The target is a DUF1828 domain-containing protein from Exiguobacterium.

Target sequence: MNGRHPDFTTSRLHIEAVDTTDGCVWTLELRDEHQQVATMQLAGQQLSYDAIDPSDAAGYVEEALRVITAYLARTLLLPSVTGRGGEAVVWEKSGFERTDDGFSLALTH

Starting binder sequence: SKFYSVKNYKEAKEKVIEIADELVARGYTADIMTKPEDPEKKALFIEAYAENKKGNSVDIIARPVGEAETAEEAKKLPVLIKVVENN

A model of the two together, with the target as the first chain:
């Protein structure tokens, strides 16, 4: 692997990276309470997420997707990324388009 | 451009977060990226980017001043923070 993935801080979240063999797992924690609300996984060029409470986590996952996809585009220079699982509206609000097997986002446009 | 000088990495991270939060209060979306420690690198970098709906943006870069032999020593180096507003 070509180095370590970054942590992020947004207005509401601390997003902490744990590198894996082919990607990364980010834990999403609320800044105020250090409460984990979700994880986001990058495996290859595919993102997925797992929310502790799916009804409560959509906005947090959208916030994480904004910063993580920007990193993938600007720092890793990936041409695209796919998304799988979770809620369709979360991916769509984040700019992903539906595909046969999930969702896709072009990162060079 | 505005510059800030702080004593160490911890204060730099706190200051960048403070600046980003002030930008959020002014209607920006602001995000901070902290590069993880690398055994081959002696310094830690903090970058932040903020933008609003009108297309204004702010870049924030915090870089340690000087060099260190270890990451532990790098965290003790003073840090220069540069804030660039693009309107």
């Amino acid at each position: 692997m070509n180095g370590r993935h970054p942590d992020f801080t947004t207005s509401r979240l601390h997003i902490e990276a744990v590198d894996t063999t082919d990607g990364c797992v980010w834990t999403l924690e609320l800044r105020d309470e250090h409460q984990q609300v979700a994880t986001m996984q990058l495996a290859g060029q595919q993102l997925s997420y797992d929310a502790i409470d799916p009804s409560d986590a959509a906005g947090y996952v959208e916030e994480a997707l904004r910063v993580i996809t920007a990193y993938l585009a600007r720092t890793l220079l990936l041409p695209s990324v796919t998304g799988r699982g979770g809620e369709a509206v979360v991916w769509e609000k984040s700019g992903f388009e539906r595909t046969d097997d999930g969702f896709s986002l072009a990162l060079t446009h | 451009s505005k510059f800030y000088s702080v004593k160490n990495y911890k204060e730099a991270k706190e200051k960048v977060i403070e600046i980003a939060d002030e930008l959020v209060a002014r209607g920006y979306t602001a995000d901070i990226m902290t590069k993880p420690e690398d055994p081959e690198k002696k310094a830690l970098f903090i970058e932040a980017y903020a933008e609003n709906k009108k297309g204004n943006s702010v870049d924030i870069i915090a870089r340690p001043v000087g060099e260190a032999e270890t990451a532990e020593e790098a965290k003790k180096l003073p840090v220069l923070i540069k804030v660039v507003e693009n309107n």

All structures and binding outcomes described here are computed predictions, not measurements.

The first candidate puts tryptophan in place of Asp21, a residue in the binder's first helix that forms a salt bridge with target Arg31. In the prediction, this replacement seems to diminish affinity greatly. No reliable bound arrangement emerges, perhaps because a bulky, neutral ring cannot supply the charge that pairs with arginine. The starting design remains the baseline, the best design so far and the one on which the next candidate is built.

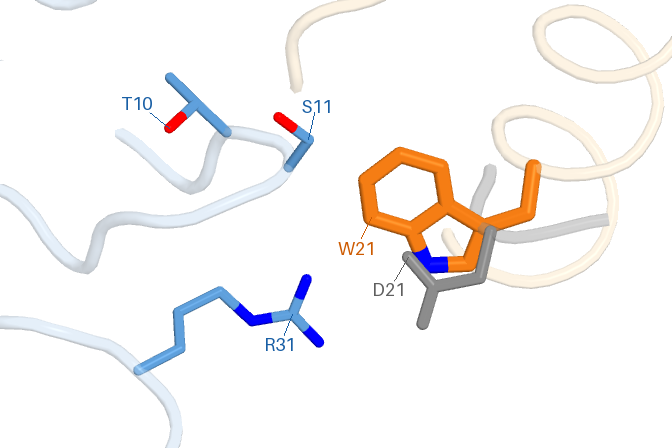
Tryptophan (orange) in place of binder Asp21 (gray), with target Thr10, Ser11 and Arg31 (blue). In every panel, a dashed line is a polar contact in that particular model; the discussion ignores those that don't recur across predictions.

Asparagine in place of Asp21 alters the same partner of target Arg31. Compared with the baseline, this candidate is predicted to be much the weaker binder, and its position on the target is uncertain. Asparagine has nearly the shape of aspartate but is neutral, which points to the lost charge as the cause.

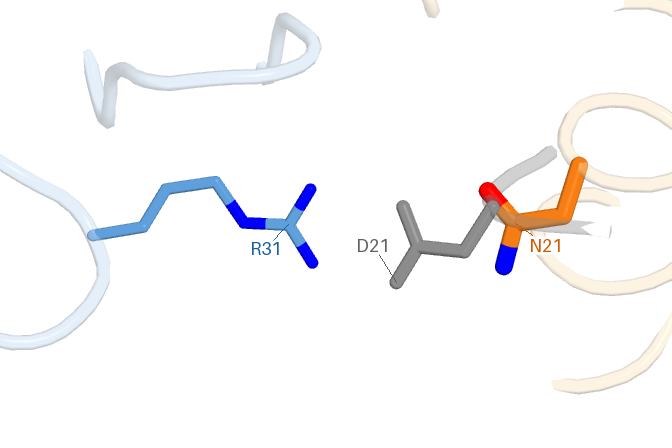
Asparagine in place of binder Asp21, with target Arg31.

In the binder's second strand, Thr29 rests against target Arg66. With isoleucine in place of Thr29, predicted binding improves. The new side chain only grazes that arginine, so the contacts do not explain the gain, although isoleucine is generally well suited to a strand. Ile29 joins the baseline.

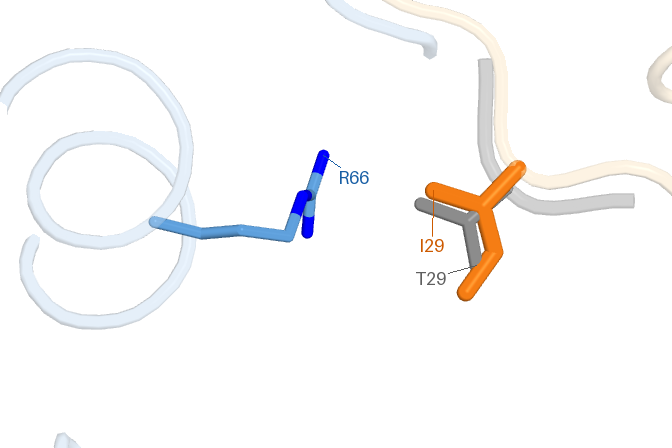
Isoleucine in place of binder Thr29, with target Arg66.

Valine in place of Ile17 shortens a side chain in the binder's first helix that lightly brushes target Arg31. The replacement seems to diminish modelled affinity, and Ile17 is kept. Valine makes the same faint contact, so the cost may lie in its smaller nonpolar volume or its lower preference for helices.

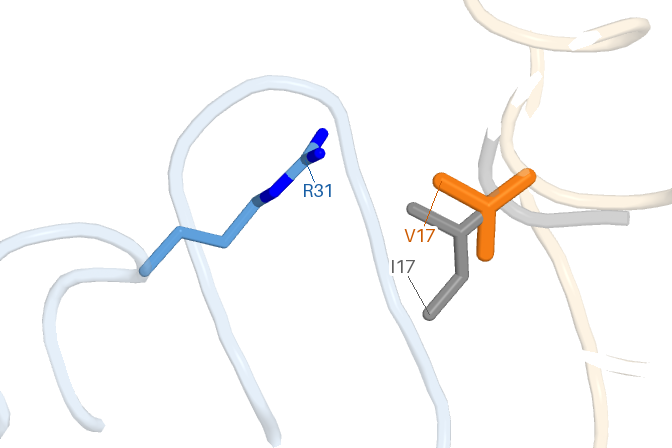
Valine in place of binder Ile17, with target Arg31.

The next candidate has glycine in place of Glu37, a binder loop residue in marginal contact with target Arg4. Its predicted binding is neither appreciably stronger nor weaker than that of the baseline. Glycine makes no lasting contact with the target, suggesting that the glutamate contributes little here. The baseline is unchanged.

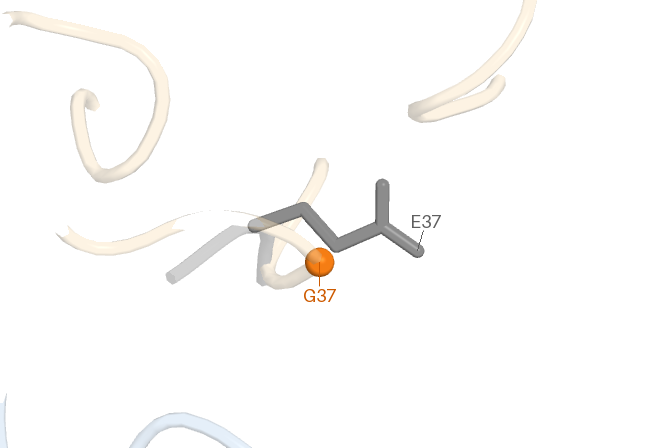
Glycine in place of binder Glu37, with the old binder laid onto the new pose and no target residue near enough to draw.

Met33, in the binder's second strand, lies against target Pro6 and Phe8. With arginine in place of Met33, computed binding worsens sharply. No dependable complex is obtained. Those target rings offer a nonpolar surface that suits methionine, and burying a charge against them is probably costly. Met33 stays.

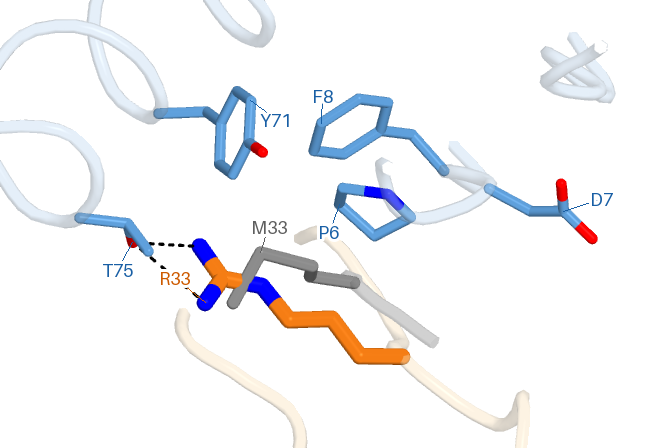
Arginine in place of binder Met33, with target Pro6, Asp7, Phe8, Tyr71 and Thr75.

Proline in place of Lys35 changes the loop after the binder's second strand, where the lysine just reaches target Pro6. This seems to enhance predicted affinity. The proline itself only skims target Asp7, but its binder neighbor Pro36 gains packing against target Gly3. Removing a long, positively charged side chain may help the loop settle against the target's amino-terminal segment. Pro35 is carried forward with Ile29.

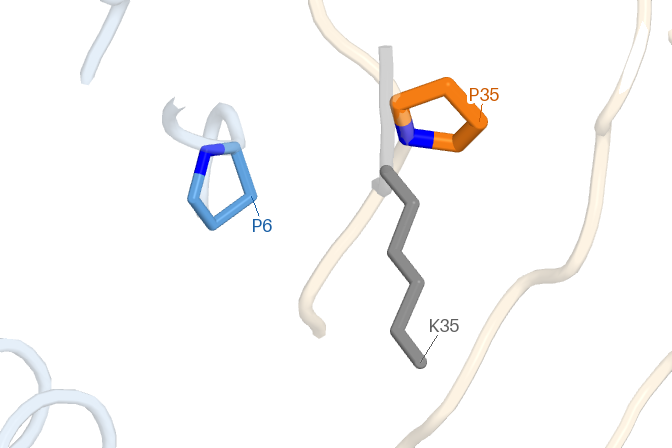
Proline in place of binder Lys35, with target Pro6.

Glutamine in place of Ile17 revisits the binder helix position that brushes target Arg31. This candidate is expected to be a far weaker binder than the baseline and is set aside. It cannot be placed on the target with any certainty. Together with the valine result, this suggests that the site needs nonpolar bulk and tolerates polarity less well than a small loss of size.

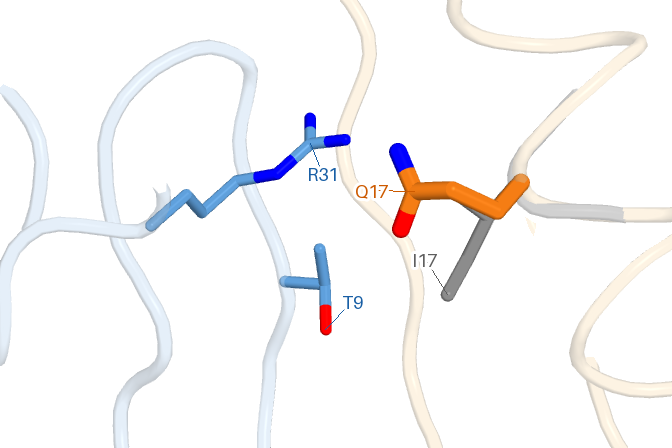
Glutamine in place of binder Ile17, laid onto the earlier design's pose, with target Thr9 and Arg31.

Pro64, in the binder's fourth strand, has no consistent contact with the target. With arginine in place of Pro64, predicted binding worsens greatly, so the proline stays. The model gives no trustworthy complex, and interface contacts offer no explanation. An effect on the binder's own fold is one possibility.

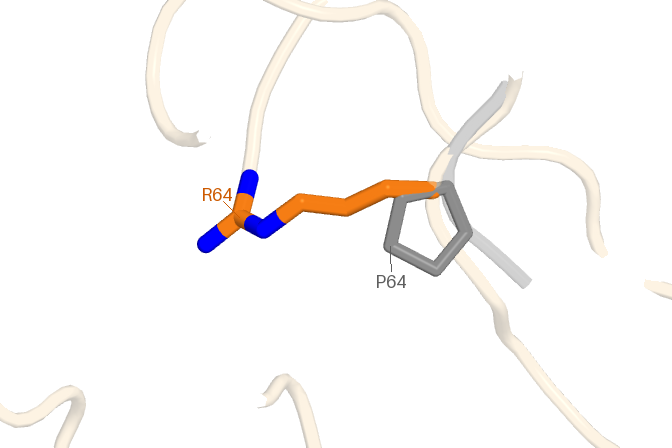
Arginine in place of binder Pro64, laid onto the earlier design's pose, with no target residue near enough to draw.

Glutamine in place of Asp21 puts a longer, neutral amide where the binder forms its salt bridge with target Arg31. It seems to diminish computed affinity severely, leaving no well-defined binding mode. An amide can accept a hydrogen bond from arginine, but that apparently does not substitute for a charge pair. Asp21 is retained.

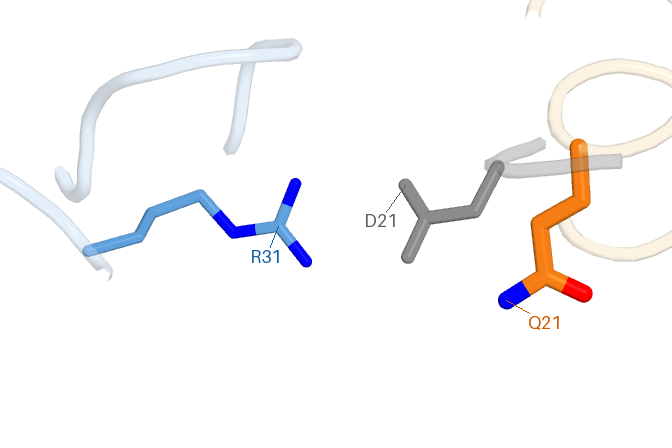
Glutamine in place of binder Asp21, with target Arg31.

In the current baseline, the binder's loop residue Glu37 lies near target Asp7, which is also negative. A candidate with phenylalanine in place of Glu37 is predicted to be much the stronger binder. The ring makes only glancing contact with target Met1, but binder Thr34 gains a hydrogen bond to the backbone of target Asp7, and binder Pro36 gains packing against target Arg4. Relief of repulsion may contribute. However, glycine also removed the charge, in an earlier baseline, without benefit, so the large nonpolar side chain may help position the loop as well. Phe37 enters the baseline.

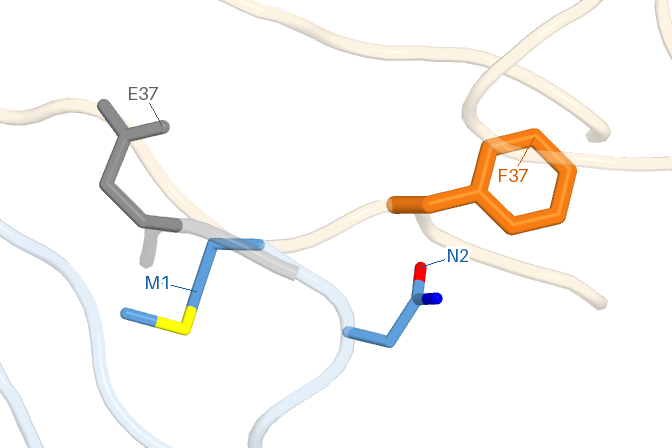
Phenylalanine in place of binder Glu37, with the old binder laid onto the new pose, beside target Met1 and Asn2.

In the same binder loop, Pro36 now nestles against target Gly3, Arg4 and His5. With threonine in place of Pro36, modelled binding worsens. Of those contacts, threonine keeps only the one with target Arg4. The proline ring probably supplies both a fitting surface and a restrained backbone for this stretch of the target, and it is kept.

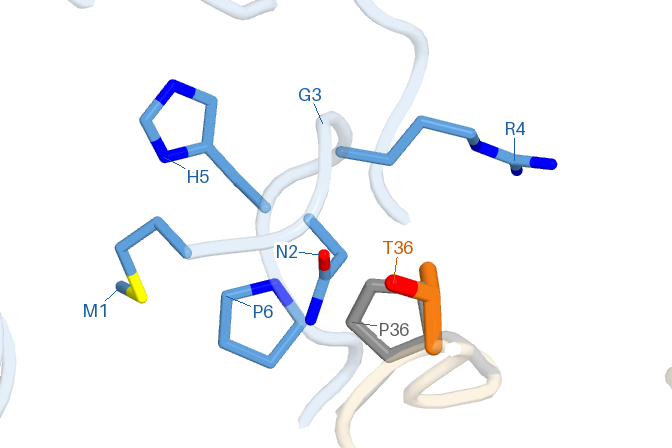
Threonine in place of binder Pro36, with the target segment from Met1 to Pro6.

Glutamate in place of Asp21 lengthens the binder's partner for target Arg31 by one methylene group. The replacement seems to diminish predicted affinity and is not adopted. The salt bridge survives, but packing is lost between binder Val24 and target Ser11, and between binder Met33 and target Tyr71. The longer acid may preserve the charge pair at the price of shifting the surrounding fit.

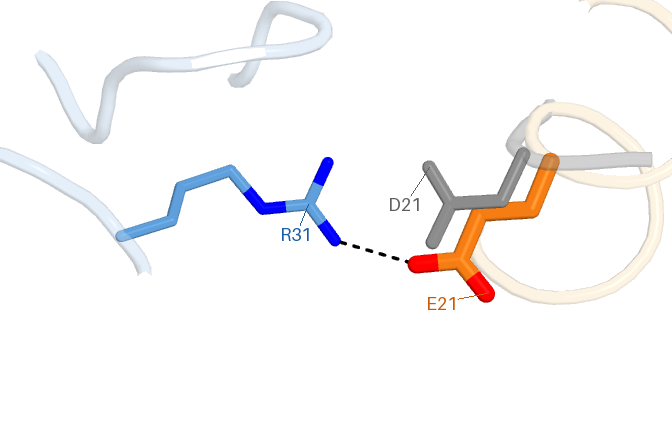
Glutamate in place of binder Asp21, with target Arg31.

Thr34, in the binder's second strand, hydrogen bonds to the backbone of target Asp7 through both its own backbone and its side chain. The candidate with lysine in place of Thr34 is computed to bind about as strongly as the baseline. The bond between backbones persists, and the lysine lies against target Asp7, perhaps making up for the lost hydroxyl. The baseline keeps Thr34.

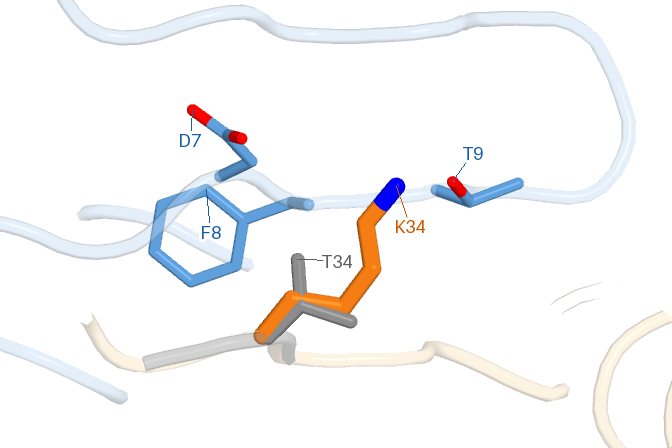
Lysine in place of binder Thr34, with target Asp7, Phe8 and Thr9.

On the same binder strand, Asp31 forms a salt bridge with target Arg66 and sits against target Val67, both in a helix. With leucine in place of Asp31, predicted binding worsens markedly. Leucine still meets the valine but cannot pair with the arginine, so nonpolar contact alone appears insufficient here. Asp31 remains.

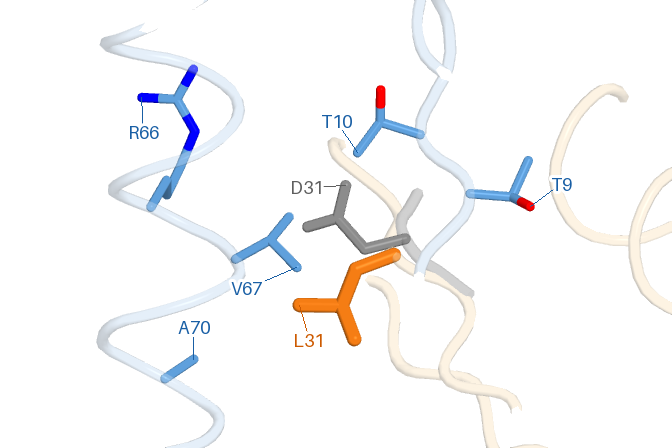
Leucine in place of binder Asp31, with target Thr9, Thr10, Arg66, Val67 and Ala70.

Serine in place of Asp21 offers a small hydroxyl group where the binder's carboxylate meets target Arg31. This seems to diminish modelled affinity greatly, and the baseline stands. Serine has no persistent target contact, and binder Val24 loses its packing against target Ser11. The side chain probably lacks both the reach and the charge to hold this part of the helix against the target.

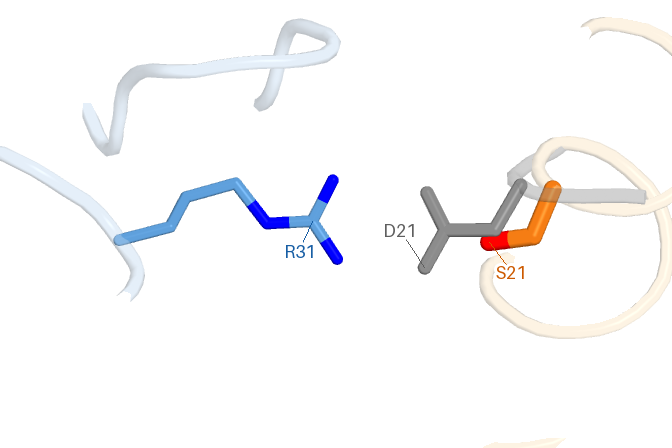
Serine in place of binder Asp21, with target Arg31.

Another candidate carries proline in place of Asp21, again at the salt bridge to target Arg31. It is predicted to be far weaker than the baseline and is dropped. Like serine, proline fails to engage the target steadily, and binder Val24 no longer rests on target Ser11. Proline may also distort the helix, though the missing charge could be explanation enough.

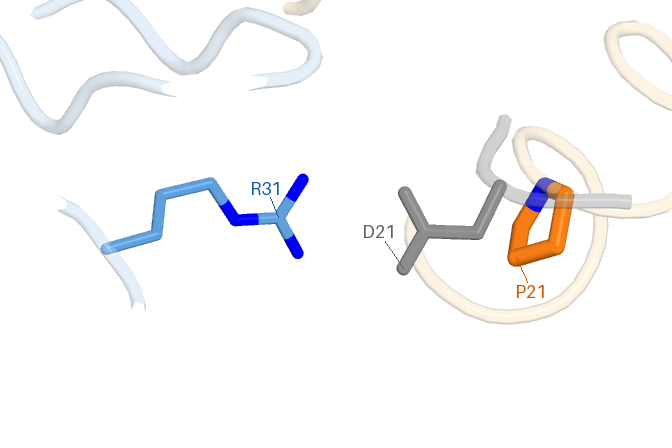
Proline in place of binder Asp21, with target Arg31.

The binder's loop residue Pro35 makes only slight contact with target Pro6 in the current baseline. With leucine in place of Pro35, predicted binding holds at about the same level. Leucine makes the same light contact, which suggests that the earlier gain here owes more to removing lysine than to the rigidity of proline. The baseline keeps Pro35.

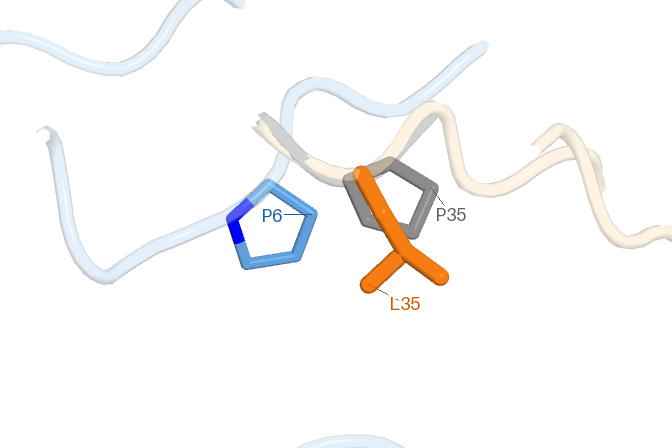
Leucine in place of binder Pro35, with target Pro6.

Asparagine in place of Asp21 is now tested in the binder carrying Ile29, Pro35 and Phe37, where the aspartate still pairs with target Arg31. The replacement again seems to diminish computed affinity steeply and is not kept. This time a complex is modelled, but the amide scarcely reaches the arginine, and packing between binder Val24 and target Ser11 is lost. Gains elsewhere apparently cannot compensate for the missing charge.

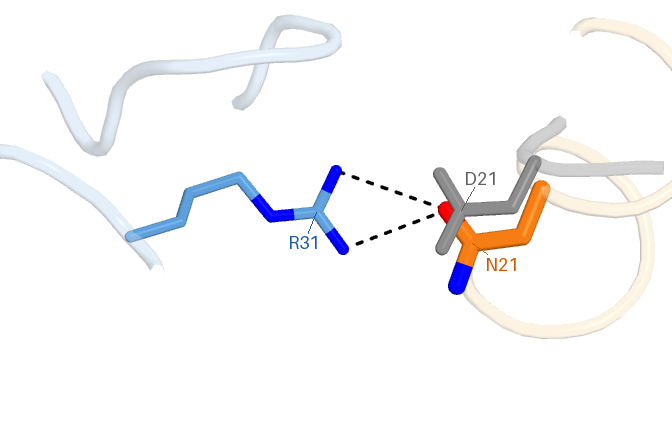
Asparagine in place of binder Asp21, with target Arg31.

The best design of the series has isoleucine in place of Thr29, proline in place of Lys35 and phenylalanine in place of Glu37. It is predicted to bind far better than the starting design, and its interface is modelled with confidence.

Final binder sequence: SKFYSVKNYKEAKEKVIEIADELVARGYIADIMTPPFDPEKKALFIEAYAENKKGNSVDIIARPVGEAETAEEAKKLPVLIKVVENN

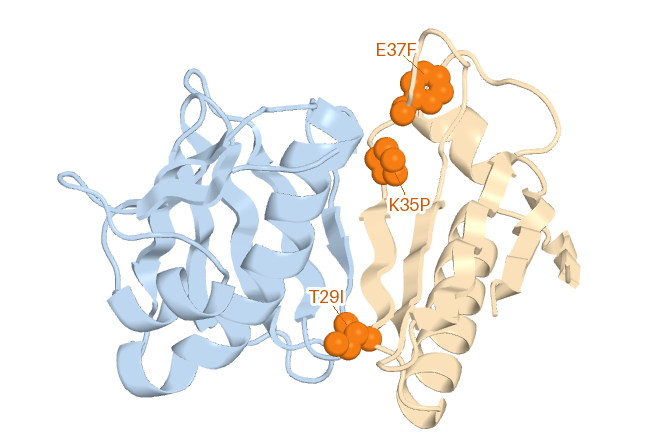
The whole final complex, with the target in pale blue, the binder in pale orange and the side chains that differ from the start as orange spheres.

Against this target, the predictions favor a binder that pairs a strand with the target's strand and offers acids to its nearby arginines. Binder Ile32 and Thr34 make backbone hydrogen bonds with target Thr9 and Asp7, respectively, and binder position 34 accepts lysine as well as threonine. Binder Asp21 pairs with target Arg31, where both charge and length appear to matter: glutamate is worse, and every neutral replacement tested is far worse. Binder Asp31 pairs with target Arg66, and leucine is a very poor substitute there.

Around these polar anchors, the predictions favor nonpolar binder side chains: Met33 against target Pro6, Phe8 and Tyr71, Ile17 against target Thr9, and Ile29 against target Arg66. Binder Val24 also meets target Ser11, though no candidate tests it directly. In the binder loop, the preferred pattern is proline or leucine at position 35, Pro36 against target Gly3, Arg4 and His5, and phenylalanine at position 37, even though that ring makes little direct contact. The changes to avoid in the binder are neutralizing either anchoring aspartate, putting a charge at position 33, making position 17 smaller or polar, and giving up Pro36. Arginine in place of binder Pro64 is also strongly disfavored, so a position without steady target contact should not be assumed free to change.